A helical minibinder at the surface of cold shock-like protein CspA

The starting design is a 94-residue minibinder that lays its first helix across the exposed strands of the bacterial cold shock-like protein CspA, while its fourth helix reaches a neighbouring loop.

Target sequence: MATGTVKWFNNSKGFGFITPDGGGEDLFAHFSSITMDGYKTLREEQRVSFDIVDGPKGKQAANIKEA

Starting design: SYEEAVMAALVSLAKLMKLVSKDEKKYSKDFLDGLDDFADVFDELDKRNLKAARRYFRKLKRDFKRYFREENIPKKVIDQYKELAKDLEKVLNQ

Predicted structure:
């Protein structure tokens, strides 16, 4: 489990990027990987927790929750 | 798999949109509308309607070739577009 900050998220298209706290490249985030109750949206500057998994274009965020 | 290839293309679109969003007023309305129109390609890919997806993509390729020729598009944006196009060709030209 890691933590980070939402850098950018397009709510109409359902994807964006998360900047992990430990550094490294921004991680792709898809709305289907958000596991919070309620609306599956993210906001710029929102604090989140997540798992880092392998995706088709490198590492991406999974199991994304509000921190 | 088909789903993985489509997701790869979607990541490439997301990266392109992120680059453009850093200075959106730099780009023409036609260019910005063209980026939004990639949604039509992905909508048809979700339906597995490859014929329609190819038709939308073919039009967008012509439009973006014109934008790159006629407008001052940063190289970094052109390169990210090429990555998106490569990913979509992989899905559509199996």
């Amino acid at each position: 489990m890691a933590t980070g900050t939402v850098k950018w998220f397009n709510n109409s298209k359902g994807f964006g990027f998360i900047t992990p706290d430990g550094g490294g490249e921004d991680l792709f985030a898809h709305f289907s990987s958000i596991t919070m109750d309620g609306y599956k949206t993210l906001r710029e500057e929102q604090r989140v927790s997540f798992d880092i998994v392998d995706g088709p274009k490198g590492k991406q965020a999974a199991n994304i929750k509000e921190a | 798999s088909y789903e993985e290839a489509v997701m790869a293309a979607l990541v490439s679109l997301a990266k392109l949109m992120k680059l453009v969003s850093k200075d959106e007023k730099k780009y023409s309305k036609d260019f910005l509308d063209g980026l939004d129109d990639f949604a039509d390609v992905f909508d048809e890919l979700d339906k597995r309607n490859l014929k329609a997806a190819r038709r939308y993509f073919r039009k967008l390729k012509r439009d973006f070739k014109r934008y790159f020729r006629e407008e001052n598009i940063p190289k970094k944006v052109i390169d990210q577009y090429k990555e998106l196009a490569k990913d979509l060709e992989k899905v559509l030209n199996q």

Along helix 1, binder residues M7, L10, V11, A14, K15, M17 and K18 cover an aromatic patch made of target W8, F15, F17, F28 and H30. On helix 4, binder E83 and D87 form salt bridges with target K57. All structures and outcomes here are computed, and none is confirmed by experiment. Each round mutates the best binder so far, called the reference, and is compared with it.

1. Binder K15, on helix 1, rests against target F17. What happens when K15G removes its side chain? Result: The mutation is predicted to be tolerated, with no clear gain, so the reference stays. Glycine hardly reaches F17, which suggests that the lysine's contact contributes little.

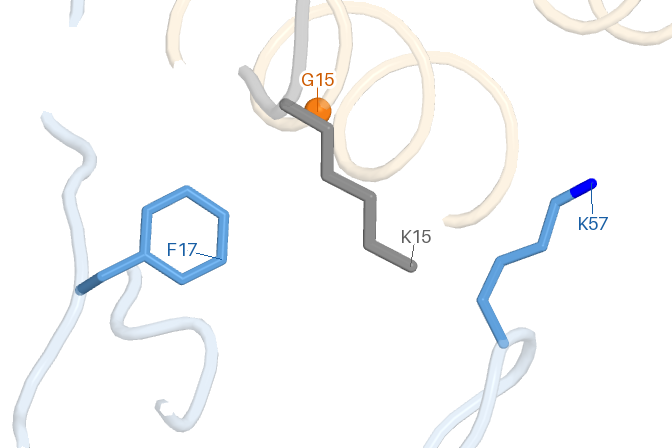
K15G beside target F17 and K57, with the old side chain in gray, the new residue in orange and target residues in blue. Dashes in these pictures mark polar contacts in a single prediction; a bond that most other predictions lack is treated as absent in the text.

2. Binder M17, on helix 1, lies against target W8, K13 and F15. How does an acidic replacement, M17E, fare? Result: The variant outperforms the reference in silico and takes its place. Glutamate keeps the K13 and F15 contacts, adding a salt bridge to K13 and a hydrogen bond to target N10. Binder L13 and A39 also meet target K13, and binder L10 reaches target H30. This polar edge of the patch probably suits a side chain that can pair with it.

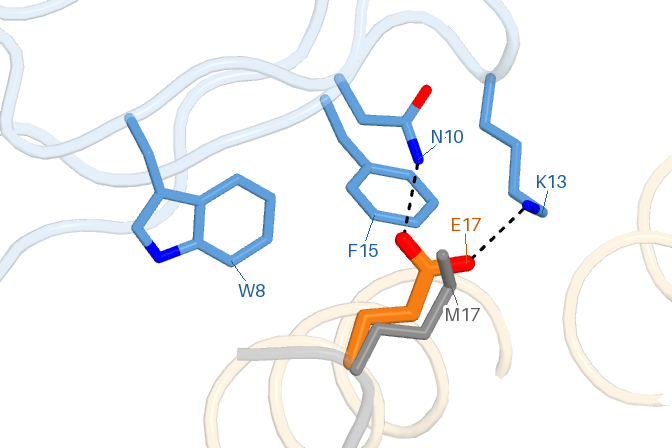
M17E among target W8, N10, K13 and F15.

3. Binder V11, on helix 1, sits against target F28 and K57, while binder L35, on helix 2, grazes target K13. What does V11Q/L35Y do? Result: It gives a poorer predicted binder. Both positions keep their neighbours, but binder E17 and A39 lose packing with target K13, as does binder K18 with target K7. This round alone cannot assign the cost to either mutation.

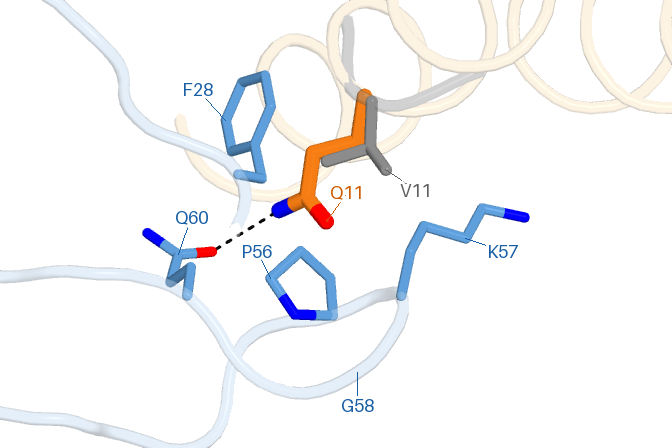
V11Q with target F28, P56, K57, G58 and Q60.

4. Binder L10, on helix 1, contacts target F15, F28 and H30, and binder A39, on helix 2, meets target K13. Does L10R/A39G change the picture? Result: The pair performs about as well in silico, and the reference stands. Arginine keeps F15 and H30 but loses F28. Glycine largely leaves K13, which gains a backbone hydrogen bond with binder D36, so gains and losses may cancel.

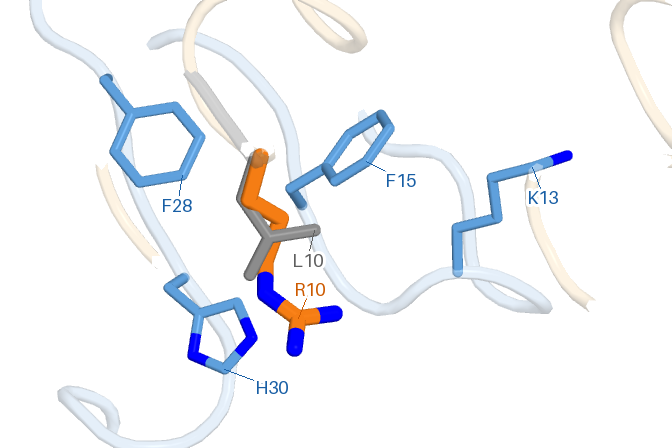
L10R with target K13, F15, F28 and H30.

5. What does V11Q do alone, replacing the valine that sits against target F28 and K57? Result: It is expected to reduce affinity and is set aside. Glutamine makes hydrogen bonds to target Q60 and the K57 backbone, but binder M7 loses target P56 and binder K18 loses target K7. The new bonds apparently do not repay the loss of a compact, nonpolar fit.

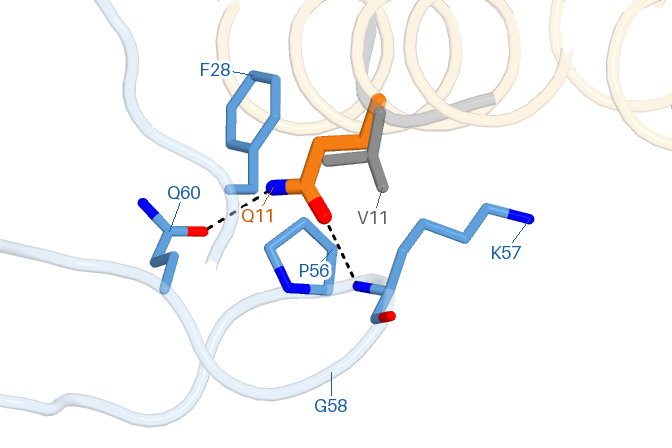
V11Q near target F28, P56, K57, G58 and Q60.

6. On helix 1, binder A8 touches target P56 and K57. Binder K18 lies along target W8 and F17, pairs with target D26 and presses close to the similarly charged target K7. How does A8K/K18L compare? Result: It underperforms in silico. Binder K8 keeps the alanine's contacts, while L18 retains both rings and loses the salt bridge and the repulsion. The cost could come from the missing bridge or from a new positive charge beside K57.

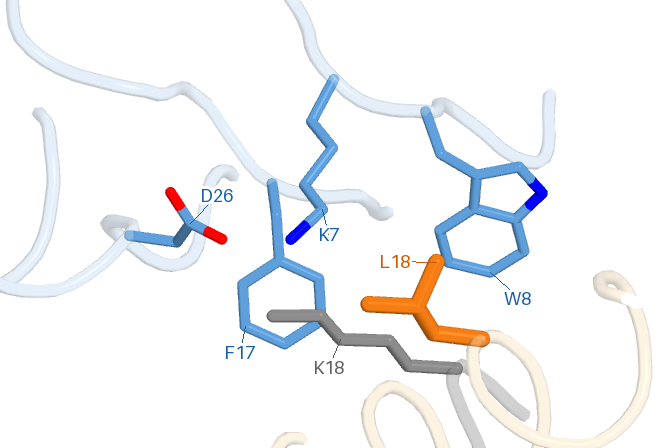
K18L with target K7, W8, F17 and D26.

7. Binder D87, on helix 4, forms a salt bridge with target K57. Does lengthening it by one carbon, D87E, matter? Result: The mutation is predicted to be damaging. Glutamate preserves the bridge and adds packing against K57, so the contacts do not explain the decline.

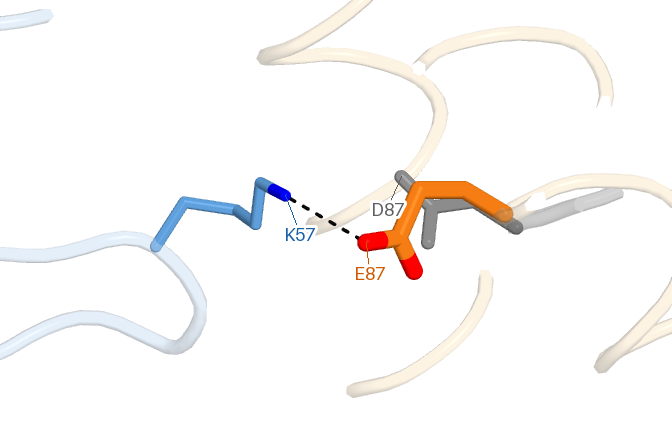
D87E beside target K57.

8. Binder A14, on helix 1, nestles among target F15, F17 and F28. What follows when A14S adds a hydroxyl? Result: The variant is a far poorer predicted binder. Serine touches the same rings, while binder K18 loses its contact with target K7. Burying a polar group among phenylalanines probably costs it the company of water without providing a good substitute.

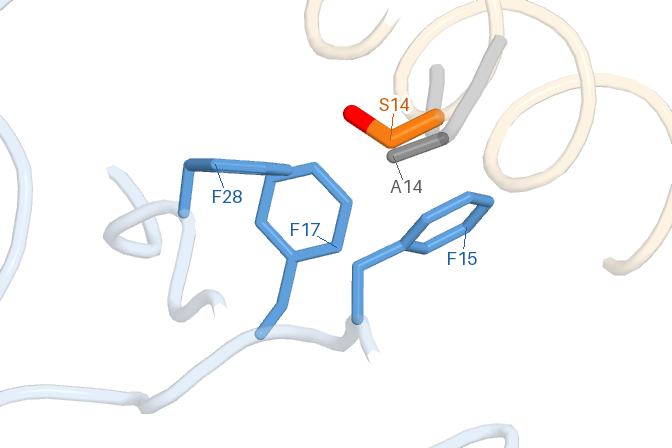
A14S among target F15, F17 and F28.

9. Binder E17 bonds with target N10 and K13 and touches target F15, while binder D87 pairs with target K57. What is the effect of E17N/D87K? Result: It is expected to reduce affinity sharply. No reliable bound arrangement emerges, so new contacts cannot be read. Removing two acids that face target lysines, and making one position positive, is a plausible cause, though the mutations' shares are unknown.

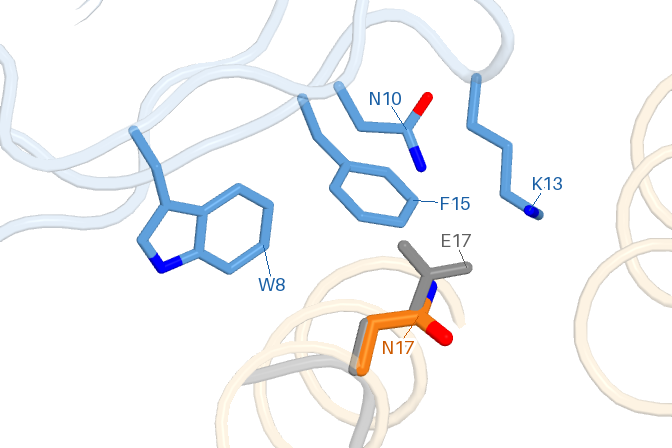
E17N, with the variant laid onto the reference's pose, near target W8, N10, K13 and F15.

10. On helix 1, binder E4 only brushes target P56, and binder K18 sits among target K7, W8, F17 and D26. What comes of two leucines, E4L/K18L? Result: The pair is predicted to be advantageous and joins the reference. L4 stays peripheral, and L18 keeps W8 and F17 while shedding both charge interactions. Binder K15 regains target F17, and binder A39 slips from target K13. A nonpolar residue may suit these rings, which would implicate A8K in round 6, but K18L is isolated in neither round.

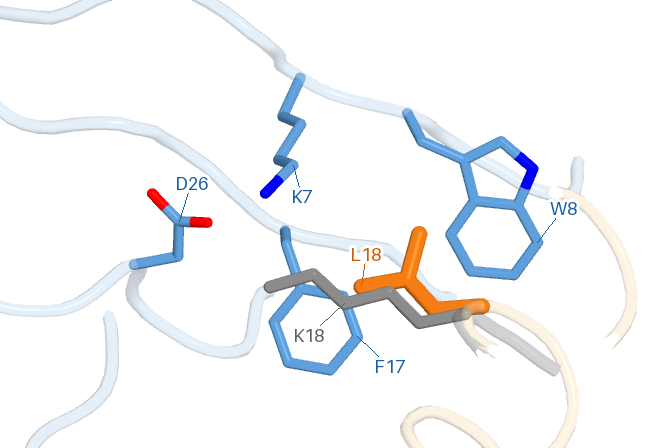
K18L near target K7, W8, F17 and D26.

11. Binder L10 contacts target F15, F28 and H30, and binder L18 covers target W8 and F17. Where does L10I/L18R land? Result: It underperforms the reference in silico. Isoleucine loses H30, and binder L13 loses target K13. Arginine keeps both rings and restores the bridge to target D26, along with a positive charge near target K7. Either reduced packing or renewed repulsion could be responsible.

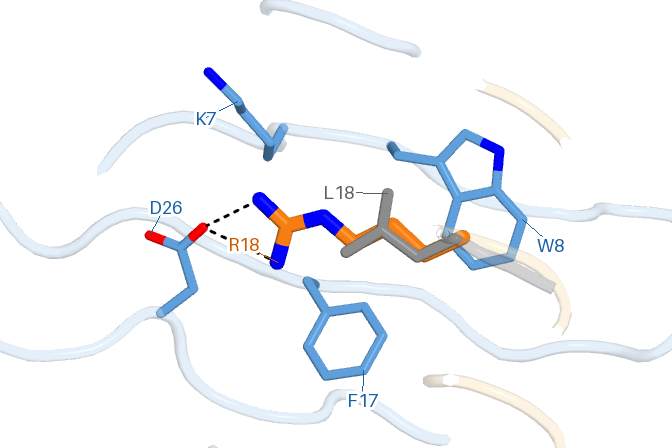
L18R with target K7, W8, F17 and D26.

12. Binder D36, on helix 2, now forms a salt bridge with target K13. How does the design respond to D36A? Result: It becomes a poorer predicted binder, so D36 stays. Alanine scarcely reaches K13, and binder L10 loses target H30. The lost charge pair is the likeliest explanation.

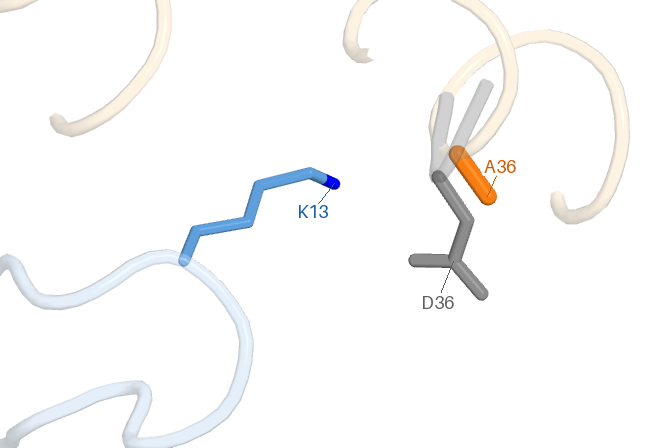
D36A beside target K13.

13. Binder K15 rests on target F17, and binder A39 now only skims target K13. What does K15R/A39G bring? Result: It is expected to enhance affinity, and the variant becomes the reference. Arginine keeps F17 and donates a hydrogen bond to the backbone of target K57, despite their like charges. G39 stays marginal, but binder D36 gains a backbone hydrogen bond with K13, as in round 4. These bonds may outweigh binder L10 losing target H30 and binder K22 approaching target K7, although neither mutation can be credited alone.

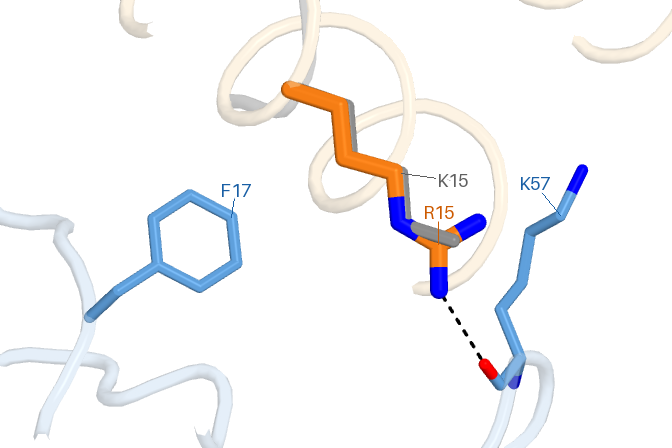
K15R with target F17 and K57.

14. On helix 1, binder L13 lies against target K13 and F15, and binder A14 faces target F15, F17 and F28. What happens with L13K/A14I? Result: The pair is predicted to be severely damaging, and the complex cannot be modelled with confidence. Isoleucine may be too bulky for the space among the rings, and the new lysine may repel target K13.

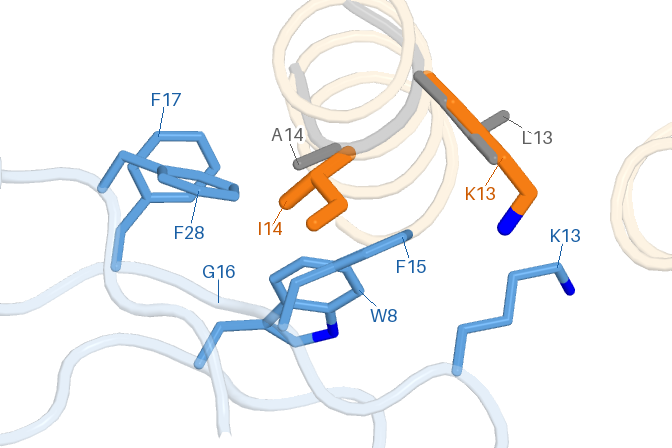
L13K/A14I, with the variant laid onto the reference's pose, near target W8, K13, F15, G16, F17 and F28.

15. Binder A14 meets those same three phenylalanines, while binder L35 has only a glancing contact with target K13. How does A14L/L35K fare? Result: It underperforms by a wide margin in silico, again without a trustworthy bound structure. L35K may contribute, but together with rounds 8 and 14, this suggests that binder position 14 needs to be both small and nonpolar.

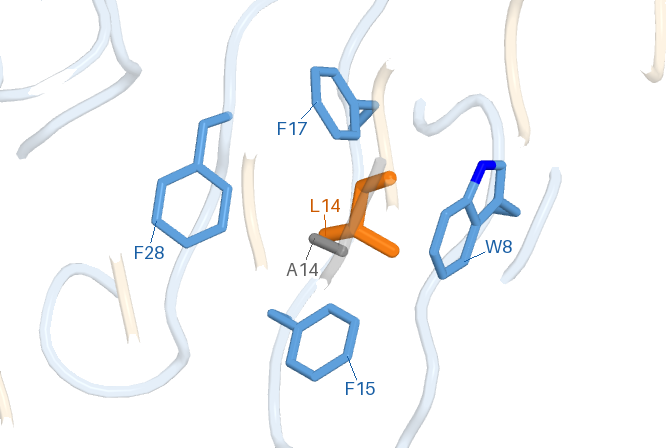
A14L with target W8, F15, F17 and F28.

16. On helix 1, binder M7 leans on target F28 and P56, and binder S21 just grazes target W8. Does M7L/S21W make a difference? Result: The pair is predicted to be tolerated but neutral, leaving the reference unchanged. Leucine reproduces the methionine's contacts, and tryptophan still hardly meets W8, which probably explains the level outcome.

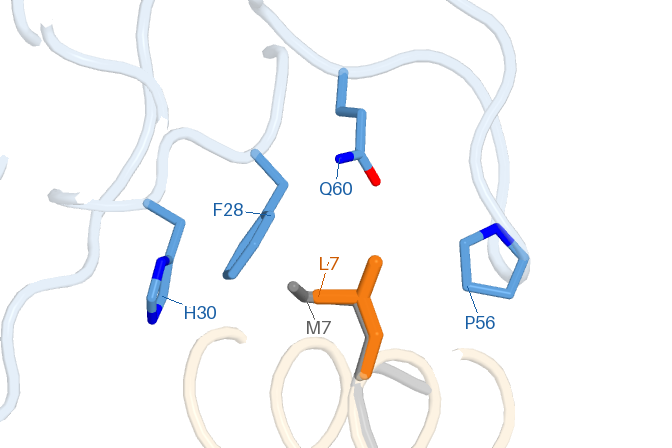
M7L with target F28, H30, P56 and Q60.

The best design is the reference from round 13. It carries E4L/K15R/M17E/K18L/A39G and is a far better predicted binder than the start, with a confidently modelled interface.

Final design: SYELAVMAALVSLARLELLVSKDEKKYSKDFLDGLDDFGDVFDELDKRNLKAARRYFRKLKRDFKRYFREENIPKKVIDQYKELAKDLEKVLNQ

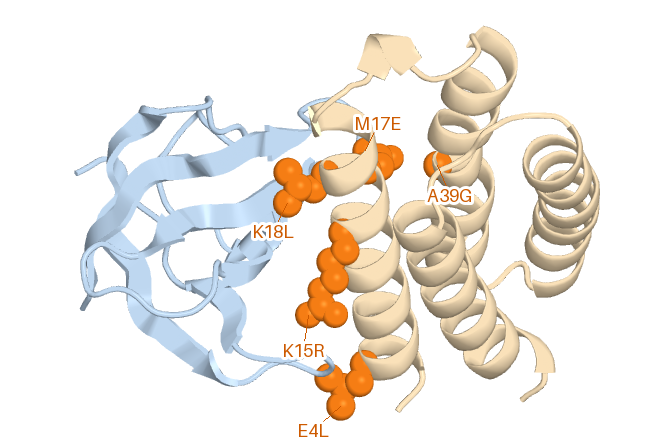
The final complex, with the target in pale blue, the binder in pale orange and the side chains that differ from the start as orange spheres.

Against this target, the predictions favor a nonpolar helix face over the aromatic strands and adjoining loops, supplied by binder M7, A8, L10, V11, L13, A14 and L18. Position 14 appears the most demanding and is best left as alanine. Valine is preferred to glutamine at 11, while leucine at 7 and arginine at 10 are each tolerated within a pair of mutations.

Around that core, the predictions favor acids facing the target's loop lysines: binder E17 and D36 for target K13, and binder E83 and D87 for target K57, with aspartate preferred to glutamate at 87. Binder R15 adds a hydrogen bond to the target's backbone, though its benefit, like that of L18, appears only alongside a second mutation. The things to avoid are polarity or bulk at binder position 14, removal of the bridging acids and, more tentatively, positive charges at binder positions 8, 13 and 18, each of which lies near a target lysine.